Designing a helical minibinder for a Plasmodium Vir protein

The site on this putative Plasmodium vivax Vir protein, from Plasmodium ovale, posed a problem of mixed chemistry. Leucines, isoleucines and a methionine lay among asparagines and lysines, spread across helices and loops. A binder had to cover the greasy side chains without leaving their polar neighbors short of water or hydrogen bonds.

Target sequence: MATPGNVHSDTNKCELPSKKYYNDFDNTTETTKFVSNCNTNEKLLSKYPAIKEYCLKFAANIENLKNKVESNNMEKECTYRKHWMHHNVISTVKGNISINFIMFLYKIWNDILENHKIFNINECKTNVTLVSVDDFLKWKKMRDYMDNYKKLECIFQKKEECEEYCNEACNDD

Starting binder, 72 residues: SDEELEEEFKAAFKELAEKINAAYENGKISDPEYDRKVEEASRYMQELQKDFNPEPARAFFRLSRKILKEIE

Predicted starting complex, target first:
């Protein structure tokens, strides 16, 4: 509850699938090459330093999509990045101004994909969503739950069998 | 159709937000002007997120044209 991880997951080998995505995004490094992308709105970001810091990490995670183009997981890769980005903006900036920051970050998203010639992937479309903040958070929770269900079931049923089951689930398709 | 109008609204809002940000970055509008324009535009998104209706969307298109003229 006090930590972002579910139940201090670093002491539990059964990391939730959605948590792995969000942790990977949070731990992204080598972000300095994206300063020019973020500086297209330097005056705005200077008013909101928490978003300024986040912009570099976001851009790095979007560029990493170039390494995922050949995978069968592009829908997940893009959806989790959208959920991660919306959650971080909404958590950081109160009010309707958050919509404007989301649009700015989507512009960066599109610019980076264009530079790497990653076009025309429907799952990675960055259109504005006409879903309220509350409904978006419900959708994120539903997607996280759907991907986490087997490990959550293991955790709730038995502690000892959970460790064996979680290892097998982590090795399954 | 309402679905076409909704997509048109999403595209228009994206364009307006980008243009307001560019105008602010280029020094064409002041901090208070930026705050007012963003708040004005964002009220339409907030309303339409609750329940999409053609009349607020058309009012937004009128506002967008006005703002784009002001920051050209």
């Amino acid at each position: 509850m006090a930590t972002p991880g579910n139940v201090h997951s670093d002491t539990n080998k059964c990391e939730l699938p959605s948590k792995k995505y969000y942790n990977d995004f949070d731990n992204t490094t080598e972000t300095t090459k994206f300063v020019s992308n973020c500086n297209t709105n330097e005056k705005l970001l200077s008013k909101y330093p928490a978003i300024k810091e986040y912009c570099l990490k976001f851009a790095a995670n979007i560029e990493n999509l170039k390494n995922k183009v050949e995978s069968n997981n592009m829908e997940k890769e893009c959806t989790y990045r959208k959920h991660w980005m919306h959650h971080n903006v909404i958590s950081t900036v109160k009010g309707n101004i958050s919509i404007n920051f989301i649009m700015f970050l989507y512009k960066i998203w599109n610019d980076i994909l264009e530079n790497h010639k990653i076009f025309n992937i429907n799952e990675c479309k960055t259109n504005v969503t006409l879903v309220s903040v509350d409904d978006f958070l419900k959708w994120k929770k539903m997607r996280d739950y759907m991907d986490n269900y087997k490990k959550l079931e293991c955790i709730f049923q038995k502690k000892e069998e959970c460790e064996e089951y979680c290892n097998e689930a982590c090795n399954d398709d | 159709s309402d679905e076409e109008l909704e997509e048109e609204f999403k595209a228009a809002f994206k364009e307006l937000a980008e243009k307001i940000n560019a105008a602010y970055e280029n020094g064409k509008i002041s901090d208070p002007e930026y705050d007012r324009k963003v708040e004005e535009a964002s009220r339409y998104m907030q309303e339409l997120q609750k329940d999409f209706n053609p009349e607020p969307a058309r009012a937004f298109f009128r506002l967008s044209r006005k703002i784009l003229k002001e920051i050209e």

Binder helix 1 ran from target L130, past M103, to the stretch from T40 to L44. Helix 2 returned across target N100, I97, N96 and I99, while helix 3 stayed clear. Nothing here was measured: the structures were predictions, and every effect on binding was a computed judgment of the modelled interface.

Each variant was made by substituting binder residues in the template, the best design up to that point, and was compared with it.

1. S42Q with F52H was predicted to be very harmful. Binder S42 had rested against target N96, and loop residue F52 had grazed target L130. Glutamine may have crowded the first spot, or histidine may have been too polar for the second, but no reliable bound structure emerged to show which.

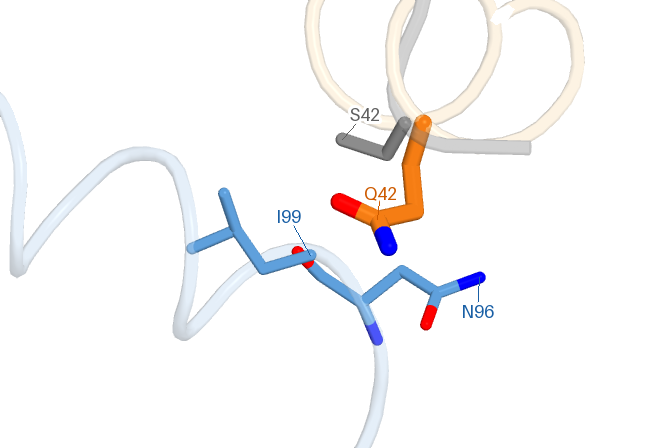
S42Q near target N96 and I99, overlaid on the template's pose, with the old side chain gray, the new one orange and target residues blue. Dashes in these pictures mark polar contacts in a single prediction; the discussion ignores those that don't recur across predictions.

2. E25D and R43I together ranked far worse. In helix 1, E25 had lain along target T40 through K43, hydrogen-bonding to the backbone of the last two, whereas binder R43 had only brushed target N96. Aspartate kept the charge with less reach, but the variant could not be placed confidently, so the cause stayed open.

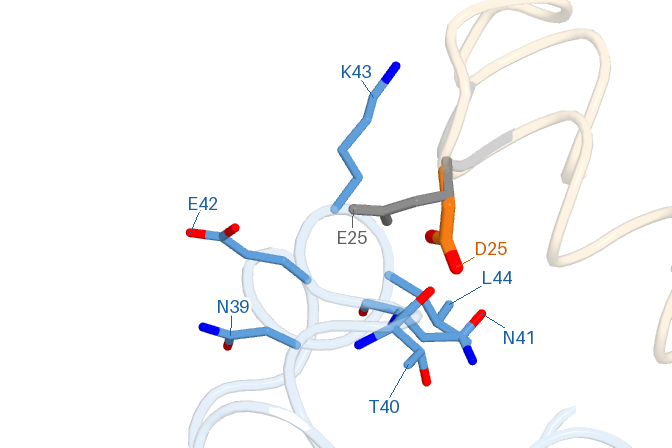
E25D beside target N39 through L44, superimposed on the template's pose.

3. K14M plus P32A was computed to be favorable, and the variant became the template. In helix 1, K14 had touched only target M103; methionine also reached target Y106 and K107. An uncharged, flexible chain plausibly suited the aromatic ring and the lysine's hydrocarbon stem. Position 32 made no steady target contact either way, though alanine might have stabilized helix 2.

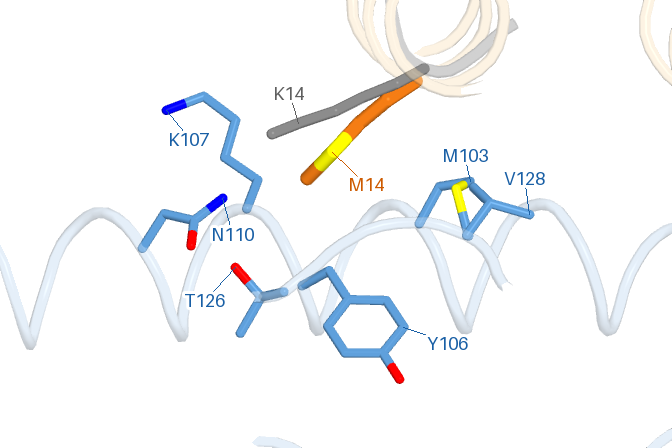
K14M with target M103, Y106, K107 and N110.

4. The combination of F9V, E39L, L48K and Q49R ranked far worse. Binder F9, L48 and Q49 had all bordered target L130, with Q49 also bonding to the target V131 backbone, and E39 had hydrogen-bonded to target N96. Shrinking the ring and adding charges could have spoiled the cover over L130, although no trustworthy complex was available to check.

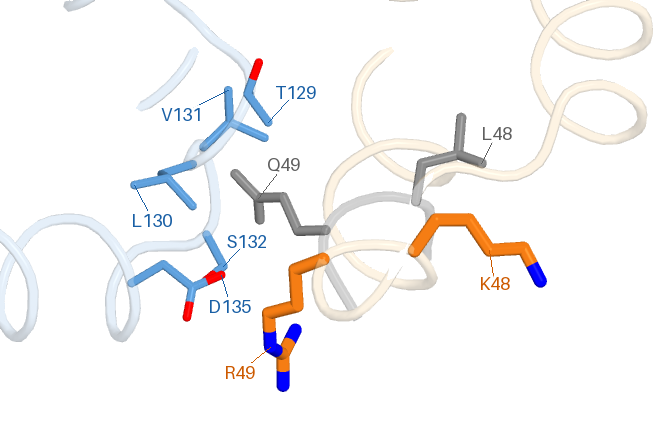
Q49R and L48K beside target T129 through S132.

5. Pairing E6D with A17M was predicted to be strongly harmful. Both lay in helix 1, E6 against target L130 and A17 against target M103. One side chain shortened and the other grew, and with the binding mode left uncertain, neither could be singled out.

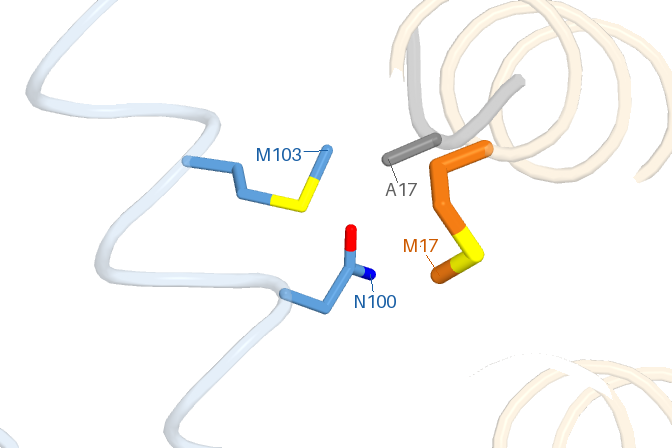
A17M next to target N100 and M103.

6. E25T, D31Q, Y34F and S42Y were computed to be highly unfavorable as a set. Threonine lacked the carboxylate that E25 had offered the target backbone, and phenylalanine lacked the hydroxyl of Y34, which had bonded to target N100. Tyrosine added bulk by target N96, while D31 had only skimmed target K47. No dependable pose distinguished these possibilities.

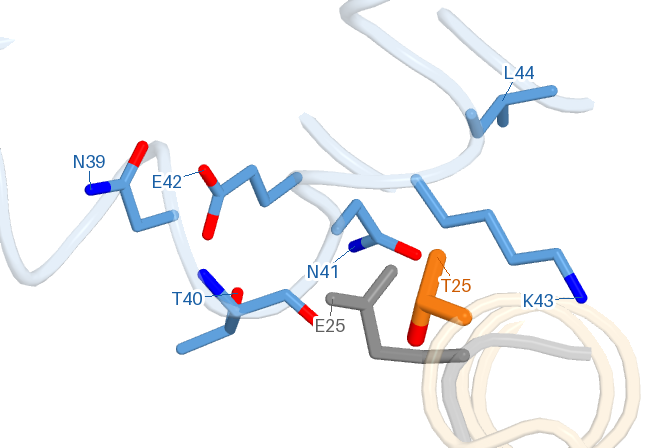
E25T near target N39 through L44, laid over the template's pose.

7. A variant with M14K, A17I, E25D and E39R ranked worse. Lysine 14 gave up target Y106 and K107, and arginine 39 lost the hydrogen bond to target N96. Those losses may have outweighed the added contact of I17 with target N100. D25 still bonded to the target backbone at E42 through L44, so aspartate could reach that stretch after all.

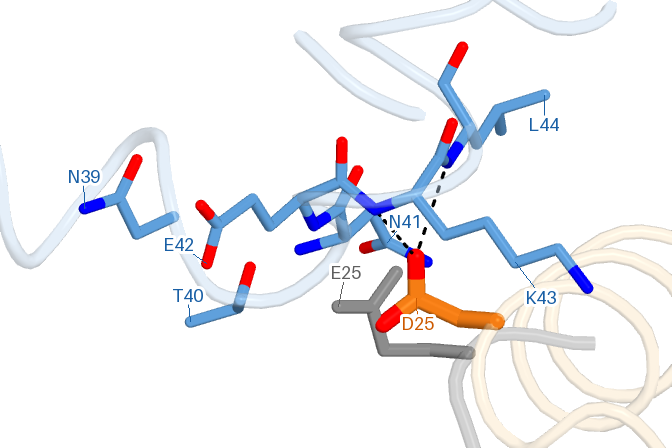
E25D alongside target N39 through L44.

8. Introducing A17L, E18M, Y24L and Q49W was predicted to do great harm. Binder A17 had met target M103, E18 target K107, and Y24 target K43 and L44. Tryptophan replaced the small amide that had bonded to the target V131 backbone, a possible source of crowding. The placement was too uncertain to assign blame.

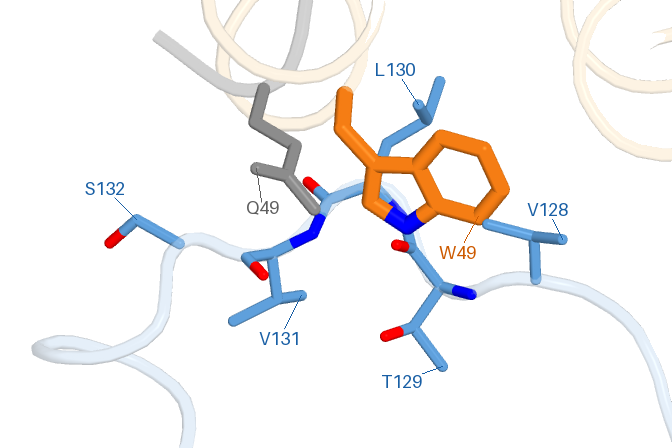
Q49W by target V128 through S132, shown on the template's pose.

9. E7S with A17E was computed to be unfavorable. Position 7 lost only a glancing contact with target N127. Glutamate 17 gained a hydrogen bond to target N100 but no longer packed against target M103, and binder M14 slipped off target Y106. The new bond perhaps failed to repay the lost nonpolar contact.

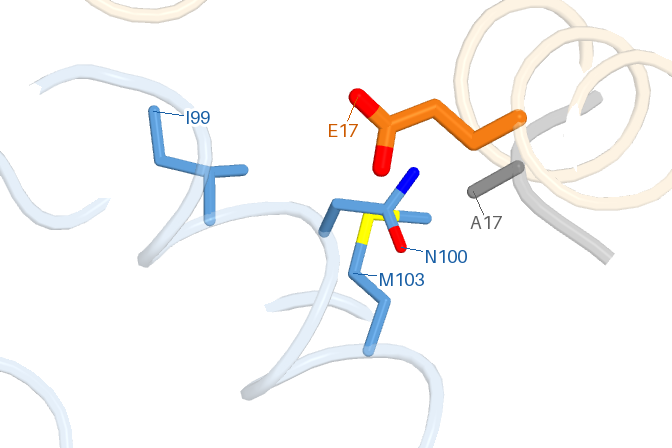
A17E among target I99, N100 and M103.

10. Y34H and M45L, both in helix 2, ranked far better and were carried forward. Histidine kept target L44 but dropped tyrosine's contact with target I97 and bond to N100. Leucine held target I99 and V128 while releasing L130. Meanwhile, binder K10 and M14 reached target N127, and F13 reached target V128. The more compact side chains may have let helix 1 settle closer, though their contributions could not be separated.

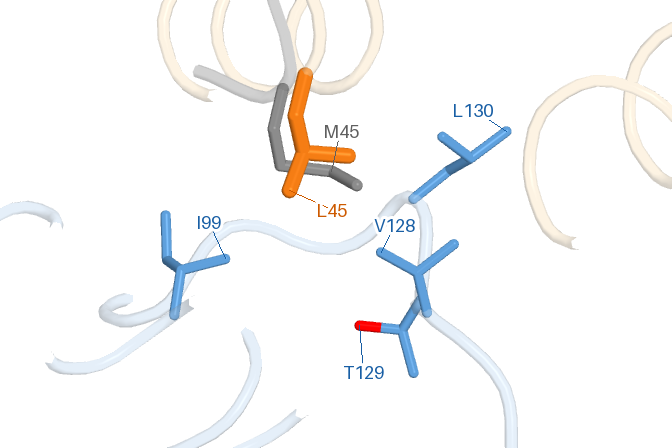
M45L with target I99, V128, T129 and L130.

11. Together, E6K, E7A, M14K and Q46L were predicted to be very harmful. Position 6 still touched target L130, and position 7 remained out of contact. Leucine 46 traded a hydrogen bond to target N96 for packing on I99. Lysine 14 exchanged target Y106, K107 and N127 for M103, and binder A17 lost M103. The disruption along helix 1 seemed the likelier cost.

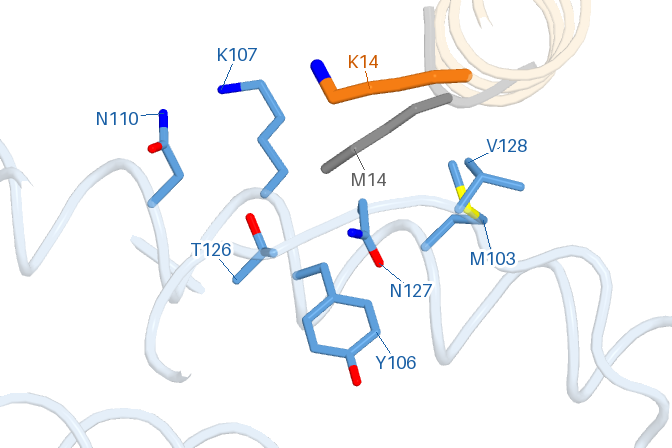
M14K near target M103, Y106, K107 and N127.

12. K10R, A11D, N21P and L48H ranked far below the template, with no credible docked structure. K10 had lain across target N127, V128 and L130, while A11 and L48 had made only marginal contacts. N21 had touched target N41 and bonded to N100. Proline could not supply that bond and tends to break helices, making it a natural but unproven suspect.

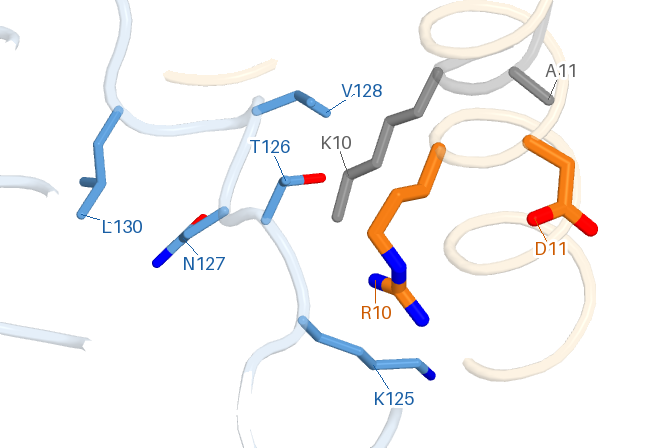
K10R and A11D beside target K125 through V128 and L130.

13. A17L, S30T, Q46L and L63F were predicted to be helpful, giving a new template. Leucine 17 kept alanine's partner, target M103, with more hydrocarbon to offer. Leucine 46 again swapped the bond to target N96 for contact with I99. Positions 30, in a loop, and 63, in helix 3, had no steady target contacts. Better nonpolar coverage probably helped. Both leucines had appeared in poorly ranked variants, so those results had depended on the surrounding sequence.

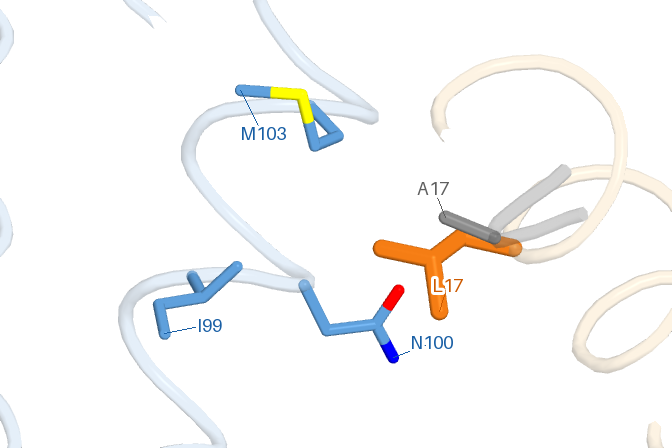
A17L against target I99, N100 and M103.

14. E40R with L45K was predicted to be harmless, ranking about level, and the template stood. Binder position 40 stayed off the target. Lysine 45 preserved leucine's contact with target I99, added V128 and bonded to the T129 backbone, while binder Q49 lost its bonds to the target T129 and V131 backbone. Gains and losses apparently cancelled.

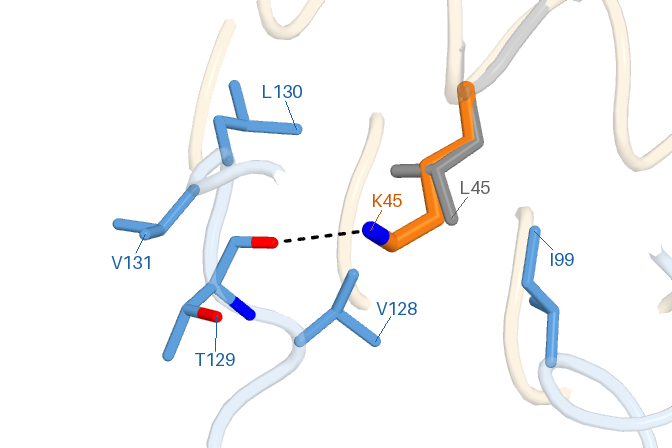
L45K with target I99 and V128 through V131.

15. Y24K plus D35A was computed to be strongly unfavorable. Y24 had packed against target K43 and L44, with a backbone hydrogen bond to K43, and D35 had lightly touched target K47. Removing a ring and an acid while adding positive charge near two target lysines may have been costly, although no confident complex confirmed this.

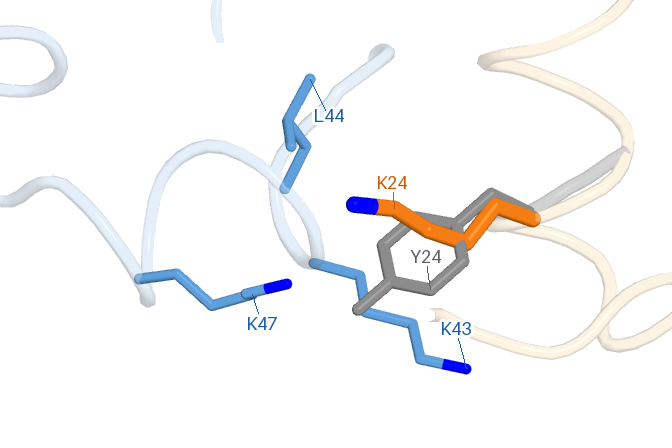
Y24K near target K43, L44 and K47, overlaid on the template's pose.

16. M14K with R58Y ranked worse. Position 58, in helix 3, made no steady target contact before or after. Lysine 14 once more left target Y106 and K107 for M103, which made it the probable cause.

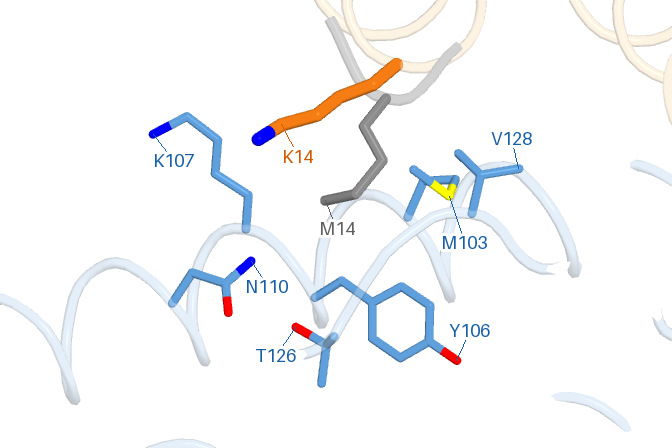
M14K with target M103, Y106, K107 and N110.

The best design was variant 13, which ranked far better than the start and had a confidently predicted interface. It carried K14M, A17L, S30T, P32A, Y34H, M45L, Q46L and L63F.

Final sequence: SDEELEEEFKAAFMELLEKINAAYENGKITDAEHDRKVEEASRYLLELQKDFNPEPARAFFRFSRKILKEIE

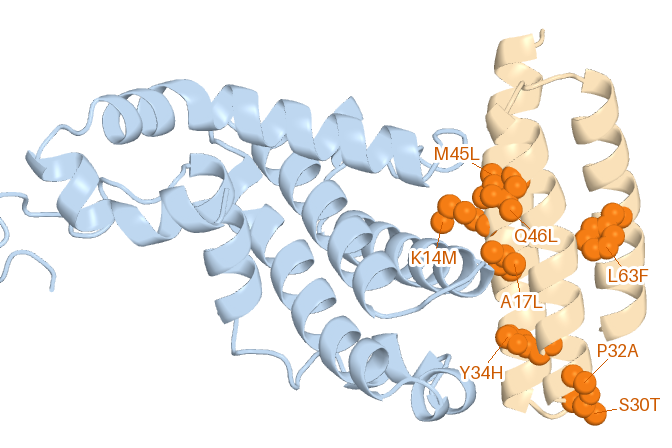
The final complex, with the target pale blue, the binder pale orange and side chains that differ from the start as orange spheres.

The predictions favored a nonpolar center: binder F13 and L17 over target M103, L45 and L46 on target I99, and M14 against target Y106 and K107. Methionine 14 had the most consistent support, since every variant restoring lysine ranked worse. Position 45 appeared to accept a lysine that could both pack and hydrogen-bond, and histidine 34 on target L44 accompanied the large gain.

Around that center, the favored designs kept hydrogen-bonding side chains: N21 for target N100, E25 for the target backbone at E42 through L44, E39 for target N96, and Q49 for the target backbone at T129 and V131. Aromatic F9 and F52 covered target L130, and Y24 covered target K43 and L44. The predictions argued against charge at 14 or 17 and, more tentatively, against proline at 21, lysine at 24 and bulkier residues at 42 or 49, all of which were tried only alongside other substitutions.